# Mutating a minibinder against a Suppressor of fused domain protein

The surface covered by this binder is a largely nonpolar helix face, flanked by strands and loops, on a Suppressor of fused domain protein from Sporichthya. The 63-residue binder lays its second helix along it.

Target sequence: MKTPSELIGKHYTDYFGRSHTVFEMDPPSAVTDRVPGLRMLEVTAGKRVDVVSYLTLGCWEAVQSLGVGCEFVFAAREPDVAHLGSLAAAAIAHCGHPDGRLDRGSVVQLDGPWLPGSECDRLLVTLPYPYGPELEHCRWKFRGQNNVARVLWLMPITAGEAAMVALDGIEALEARFEEVGVNFADPARHSAV

Starting binder: MSEEEKEKFRAELEQALEELRAKIRKRAKDSGEEDPEGAMTEKDRKLLAVLQAVLNNIDSIFS

The predicted pose of the binder on its target:
Amino acid sequence: MKTPSELIGKHYTDYFGRSHTVFEMDPPSAVTDRVPGLRMLEVTAGKRVDVVSYLTLGCWEAVQSLGVGCEFVFAAREPDVAHLGSLAAAAIAHCGHPDGRLDRGSVVQLDGPWLPGSECDRLLVTLPYPYGPELEHCRWKFRGQNNVARVLWLMPITAGEAAMVALDGIEALEARFEEVGVNFADPARHSAV
Amino acid sequence: MSEEEKEKFRAELEQALEELRAKIRKRAKDSGEEDPEGAMTEKDRKLLAVLQAVLNNIDSIFS
Repeated sequence: MKTPSELIGKHYTDYFGRSHTVFEMDPPSAVTDRVPGLRMLEVTAGKRVDVVSYLTLGCWEAVQSLGVGCEFVFAAREPDVAHLGSLAAAAIAHCGHPDGRLDRGSVVQLDGPWLPGSECDRLLVTLPYPYGPELEHCRWKFRGQNNVARVLWLMPITAGEAAMVALDGIEALEARFEEVGVNFADPARHSAV
Repeated sequence: MSEEEKEKFRAELEQALEELRAKIRKRAKDSGEEDPEGAMTEKDRKLLAVLQAVLNNIDSIFS
């Protein structure tokens, strides 16, 4: 019988295709003591999604008894080990303590830009629009119970964009992103607000 | 999270970083590498990046 993380891992493989290499890395014990079973995957850019994708396994299981379980996806133009750090920060923010909880509209502050020279120094938790609902929802049945794991997107944003979320709500910012045609993977992108 | 719990986590991360760096330095010495970075594996680079990123963000994560 497959564990929830094994089922979610299969979901990623099914979504990205068998021809894509899935890279797995266990984090160090200090991180895994806070989020047991945390692993982070790197998926190369492909035809379906033309960005490098970083994904978590283990976040859903870590907090599923609290009803807030999800996994995270992070998109980048180029591979960079720094993105594993960004992903781990979100995993710990969500799972690493009892008061942590991330959902659509949450913002994870970074200690600096997600990449050198960028104005984007925090991550917005939102729906995985570049990937669509096929990635977002992993469903399975276990002992007659329907289970769902959501995969939420960590999007690098600027301080001004985070302020707009706080003041006007995430829908307002996302409408602005659509209006501007924001290039979410571009480290040099200008703030939409 | 209490300030005490946060400081305990910080200490654990600092210890993990130092242990990993010491392992890399020992590997460099044992293999004759001039630069410890030359003795780093791909897994070492990823672990260092993760540990350092979490440590750098600890106040933000638990604020």

All structures and outcomes here are computed, and none has been confirmed by experiment. Each mutant is made from, and compared with, the best design so far, called the incumbent. Mutations are always in the binder.

## Ile61 to Ala

Ile61, at the end of the second helix, rests on target Ala89, Ile92 and Ala93. With alanine there, predicted binding is about the same, so the starting design stays. Ala61 only grazes the target, but binder Phe62 gains contact with target Ala89 and Ala93, which may compensate.

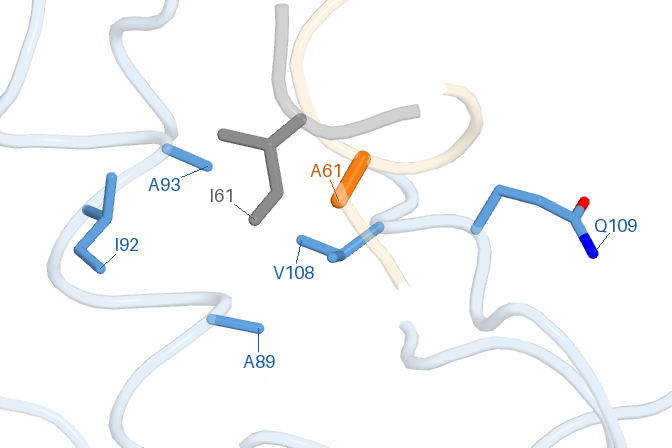
Ile61 to Ala beside target Ala89, Ile92 and Ala93, with the old side chain gray, the new one orange and target residues blue. Only one of the repeated predictions is pictured each time, with dashes for its possible hydrogen bonds; the text follows the consensus of the predictions, so the two can differ.

## Lys46 to Ala

Lys46, in the second helix, lies against target Phe23, Met25, Val81 and Leu84. The alanine mutant is about as likely to bind, by the model, and is set aside. Ala46 still reaches Phe23 and Val81, suggesting that the long side chain adds little.

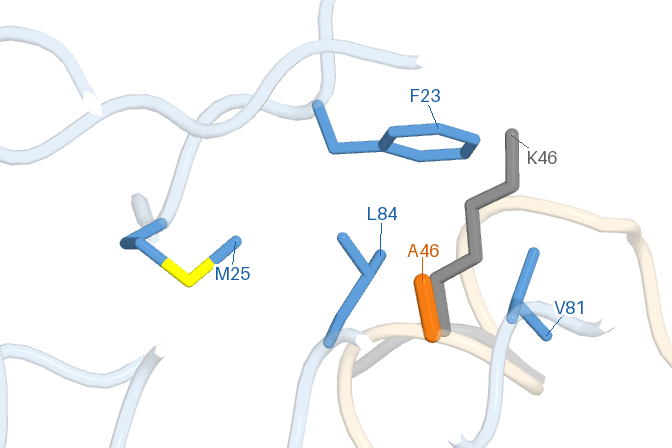
Lys46 to Ala near target Phe23, Met25, Val81 and Leu84.

## Asn56 to Ala

Asn56, also in the second helix, touches target Asp111. Changing it to alanine is predicted to strengthen binding, and this mutant becomes the incumbent. Ala56 touches the same residue, so contacts do not explain the gain. Alanine's greater preference for helices may contribute.

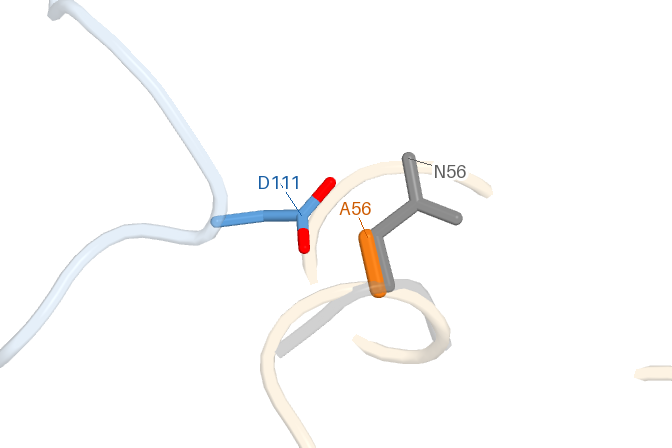
Asn56 to Ala beside target Asp111.

## Leu47 to Glu and Ala53 to Phe

Along the second helix, Leu47 meets target Met25 and Pro28, while Ala53 faces target Gly85. The double mutant is expected to be a stronger binder, and both mutations are carried forward.

Glu47 contacts target Phe23 and Met25 and hydrogen-bonds to the backbone of Asp26, despite their like charges. Phe53 spreads over target Gly85, Ser86, Ala89 and Leu110. Glycine, having no side chain, leaves a hollow that a ring can plausibly fill, but neither mutation can be credited separately.

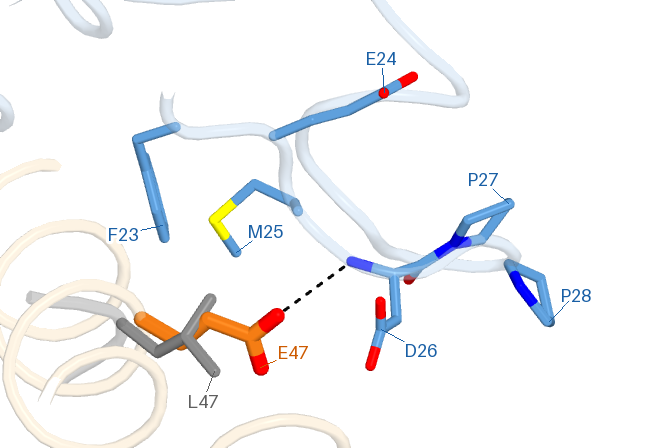
Leu47 to Glu beside the target segment from Phe23 to Pro28.

## Glu47 to Met and Val50 to Trp

Glu47 holds that backbone hydrogen bond, and Val50, a turn along, sits against target Met25 and Leu84. This mutant is far less likely to bind, by the model, and is discarded. It cannot be placed reliably on the target, so its contacts are unknown. Tryptophan may be too bulky for the valine's space, though losing the hydrogen bond could also matter.

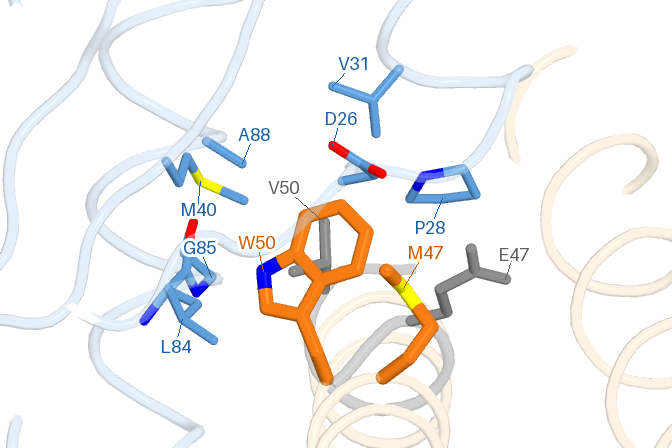
Val50 to Trp and Glu47 to Met, with target Asp26, Val31, Met40 and Leu84.

## Leu13 to Gln and Phe53 to Tyr

Leu13, in the first helix, touches target Ala30, and Phe53 covers target Gly85, Ser86, Ala89 and Leu110. The pair is predicted to bind worse and is dropped. Gln13 still meets Ala30, while Tyr53 hydrogen-bonds to Ser86 but loses Ala89. Both mutations add polarity where there was nonpolar contact, so either could be responsible.

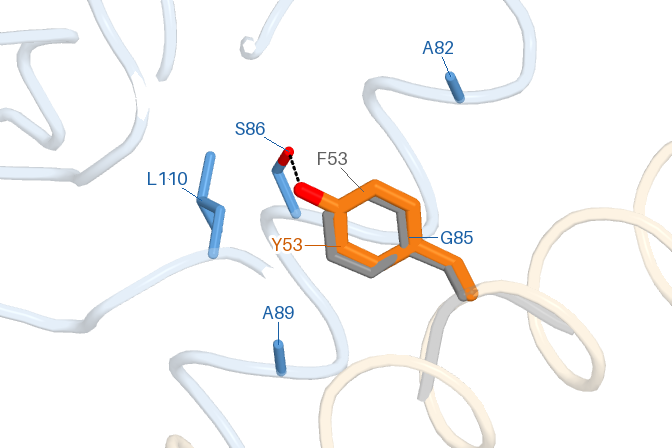
Phe53 to Tyr near target Gly85, Ser86, Ala89 and Leu110.

## Glu12 to Ser

Glu12, in the first helix, only brushes target Ala30. Serine leaves predicted binding essentially unchanged, and the incumbent stands. Ser12 is just as marginal a contact, as expected at the rim of an interface.

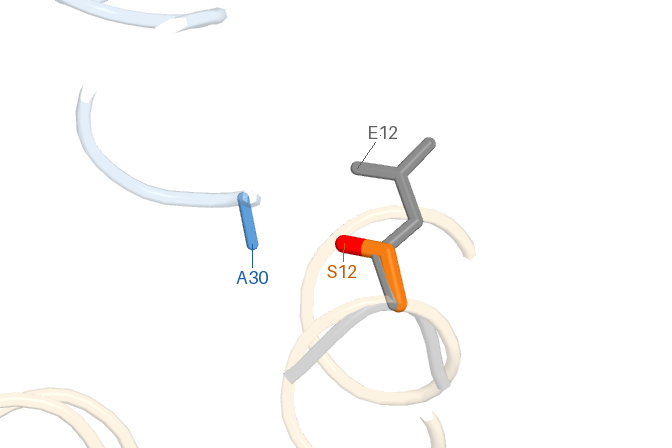
Glu12 to Ser near target Ala30.

## Glu47 to Gln

Glu47 touches target Phe23 and Met25 and bonds to the backbone of the similarly charged Asp26. The glutamine mutant is expected to bind about equally well and is not kept. Gln47 preserves these contacts, removes the charge and adds a hydrogen bond to the Asp26 side chain. The repulsion apparently costs little, perhaps because water screens it.

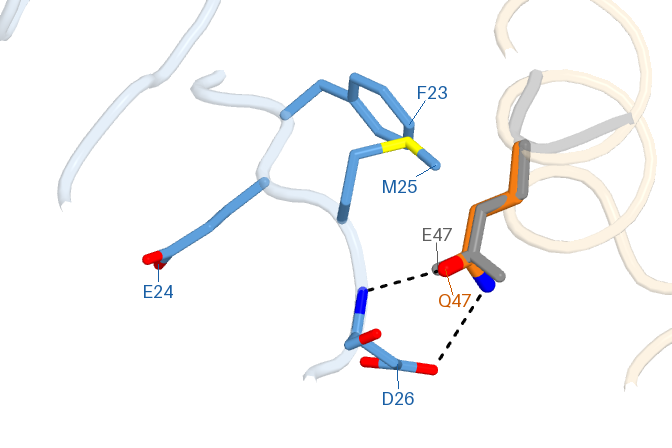
Glu47 to Gln beside target Phe23, Met25 and Asp26.

## Lys43 to Ile

Lys43, early in the second helix, forms a salt bridge with target Asp26 and a hydrogen bond to the backbone of target Glu24. Isoleucine makes little difference to predicted binding, so lysine stays. Ile43 loses both interactions and merely skims target Phe23, implying that the lysine's bonds bring little net benefit.

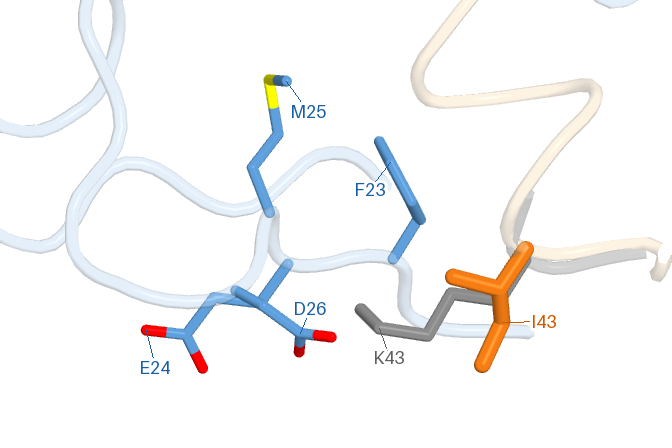
Lys43 to Ile near target Phe23, Glu24 and Asp26.

## Lys43 to Gln and Ile61 to Ala

Lys43 bonds to target Glu24 and Asp26, while Ile61 rests on target Ala89, Ile92 and Ala93. Together, the mutations are predicted to strengthen binding, and this mutant takes over as the incumbent.

Gln43 keeps the Glu24 backbone bond and settles against target Phe23. At the helix's other end, the Ala61 backbone hydrogen-bonds to that of target Gln109, and the backbone of binder Asp59 bonds to target Asp111. The smaller residue may let this end sit closer to the target. Ala61 alone was neutral in the starting design, but that does not establish Gln43 as the cause here.

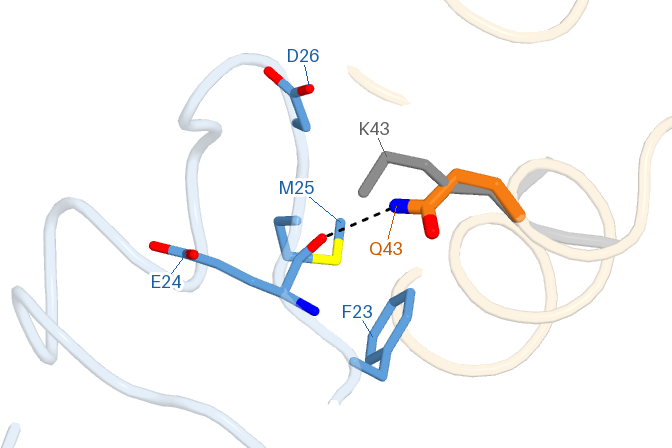
Lys43 to Gln beside target Phe23, Glu24 and Asp26.

## Glu4 to Ala and Phe9 to Leu

In the first helix, Glu4 has no lasting contact with the target, whereas Phe9 touches target Ala30, Arg34 and Ile92. The model finds this mutant about as likely to bind, and the incumbent remains. Ala4 stays clear of the target, and Leu9 retains only Arg34. A new salt bridge from binder Glu12 to Arg34 may offset the lost packing.

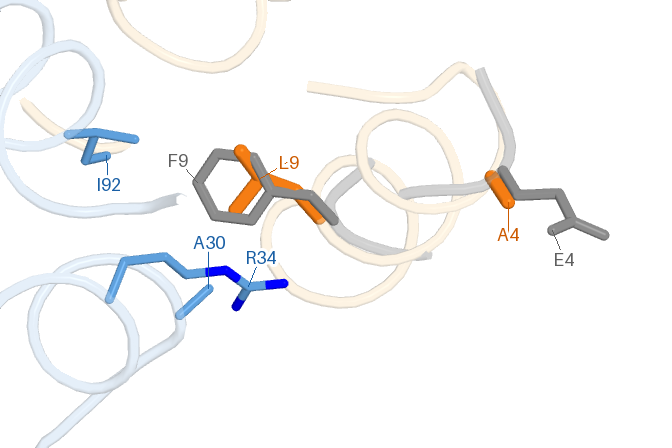
Phe9 to Leu and Glu4 to Ala, with target Ala30, Arg34 and Ile92.

## Ile58 to Val and Ser60 to Gly

Late in the second helix, Ile58 grazes target Asp111. Ser60 touches target Gln109 and Leu110 and bonds to Asp111 through both side chain and backbone. Predicted binding holds level, and neither mutation is adopted. Val58 remains peripheral, and Gly60 keeps the backbone bond, which may be the more useful one.

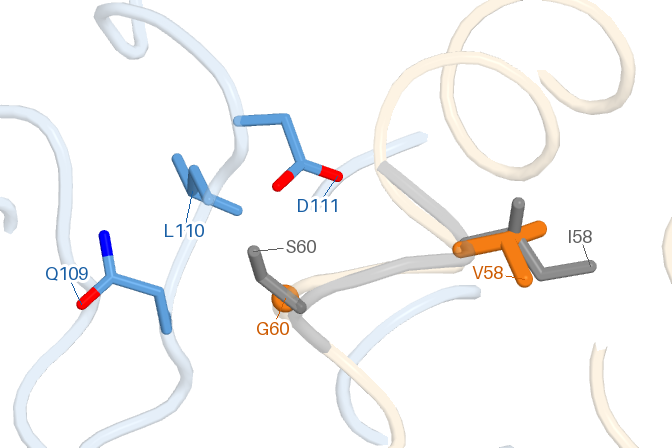
Ser60 to Gly and Ile58 to Val near target Gln109, Leu110 and Asp111.

## Val50 to Trp and Asp59 to Asn

Val50 nestles among target Met25, Val31 and Leu84. Asp59 makes a backbone hydrogen bond to target Asp111, close to its like charge. The mutant is expected to be a far weaker binder and is rejected. Again, no trustworthy placement emerges. Asparagine is a conservative change, and both mutants carrying Trp50 fare very poorly, so crowding at position 50 is the likeliest cause, although Trp50 is never tested alone.

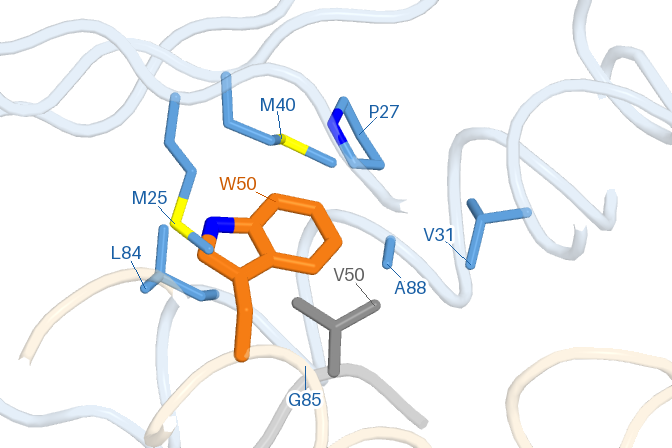
Val50 to Trp amid target Met25, Val31, Met40, Leu84 and Ala88.

## Phe62 to Gln

Phe62, in the tail after the second helix, covers target Ala89, Ile92 and Ala93. With glutamine, the binder is predicted to bind far worse, so phenylalanine stays. Gln62 makes no persistent contact, and binder Asp59 loses its bond to target Asp111. The ring probably anchors this end by burying a nonpolar patch that offers an amide little.

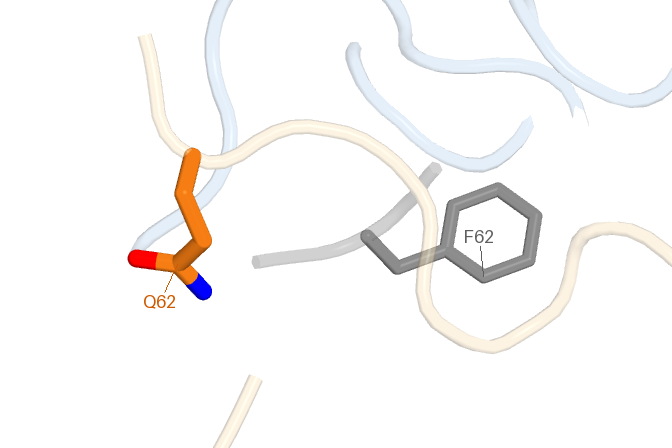
Phe62 to Gln, with the old binder laid onto the new pose and no target residue close enough to draw.

## Phe9 to Leu and Ile58 to Val

Phe9 reaches target Ala30, Arg34 and Ile92, while Ile58 lightly touches target Asp111. Shortening both has no clear effect on predicted binding, and the incumbent is retained. Leu9 keeps only Arg34, and Val58 still skims Asp111. The salt bridge from binder Glu12 to Arg34 reappears, possibly compensating again.

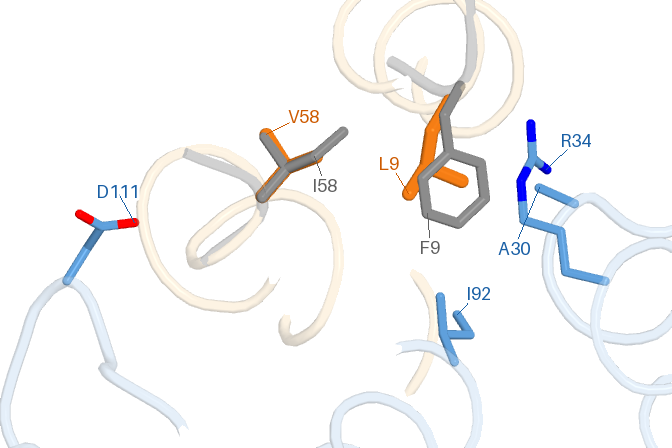
Phe9 to Leu and Ile58 to Val, with target Ala30, Arg34, Ile92 and Asp111.

## Phe9 to Leu and Ser60 to Gly

Phe9 lies on target Ala30, Arg34 and Ile92, and Ser60 on the target loop around Asp111. This combination is expected to bind much as the incumbent does and is passed over. Leu9 holds Arg34, again joined by binder Glu12, and Gly60 retains its backbone bond. Neither original side chain seems essential.

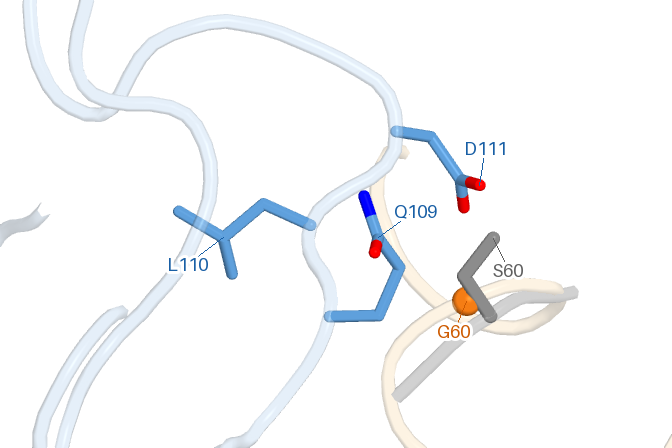
Ser60 to Gly beside target Gln109, Leu110 and Asp111.

## Ser60 to Gly

Here only Ser60 changes, the residue that touches target Gln109 and Leu110 and bonds to Asp111. By the model, binding is about as likely as before, so serine remains. Gly60 keeps just the backbone bond to Asp111, giving direct support to the inference that the hydroxyl is dispensable.

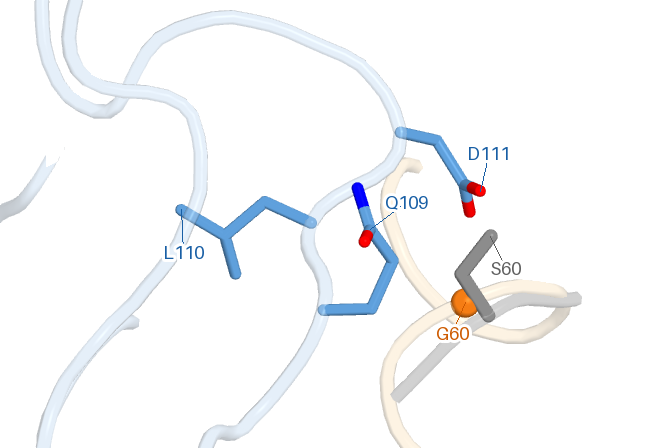
Ser60 to Gly, with target Gln109, Leu110 and Asp111.

## Asp44 to Met and Ser60 to Gly

Asp44, early in the second helix, makes no consistent target contact, while Ser60 bonds to target Asp111. Predicted binding hardly moves, and the incumbent is unchanged. Met44 also stays off the target, so its nonpolar side chain presumably has nothing to bury against. Gly60 keeps its backbone bond.

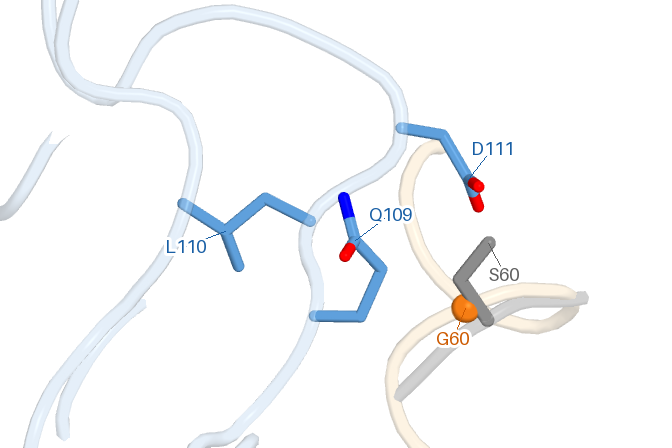
Ser60 to Gly near target Gln109, Leu110 and Asp111.

## What the target wants from a binder

The best design carries Lys43 to Gln, Leu47 to Glu, Ala53 to Phe, Asn56 to Ala and Ile61 to Ala. It is predicted to bind far better than the starting design, with a confidently modelled interface.

Final binder: MSEEEKEKFRAELEQALEELRAKIRKRAKDSGEEDPEGAMTEQDRKELAVLQFVLANIDSAFS

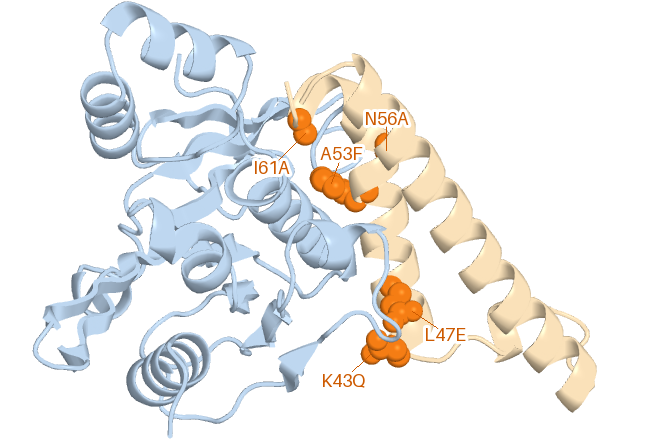
The final complex, with the target pale blue, the binder pale orange and side chains that differ from the start as orange spheres.

The predictions favor nonpolar side chains sized to the target's helix face. Binder Phe62, over target Ala89, Ile92 and Ala93, has the clearest support. Position 50 appears to need a compact residue such as valine beside target Met25 and Leu84. Phenylalanine at position 53 suits the hollow over target Gly85, though its evidence comes from paired mutations. Binder Val54 also contacts this face but is untested.

At the edges, the predictions favor hydrogen bonds involving backbone. Binder Gln43 and either glutamate or glutamine at position 47 reach the backbone of target Glu24 and Asp26, respectively, while binder residues 57 and 59 to 61 engage target Gln109 and Asp111. Alanine is preferred to asparagine at position 56 and suits position 61 alongside Gln43. Binder positions 4, 9, 12, 44, 46, 58 and 60 tolerate the changes tried.

The predictions argue against replacing the ring at position 62 with a polar group, against tryptophan at position 50, and against making positions 13 and 53 more polar together. An added hydrogen bond does not by itself improve predicted binding, and preserving the nonpolar fit appears to matter more.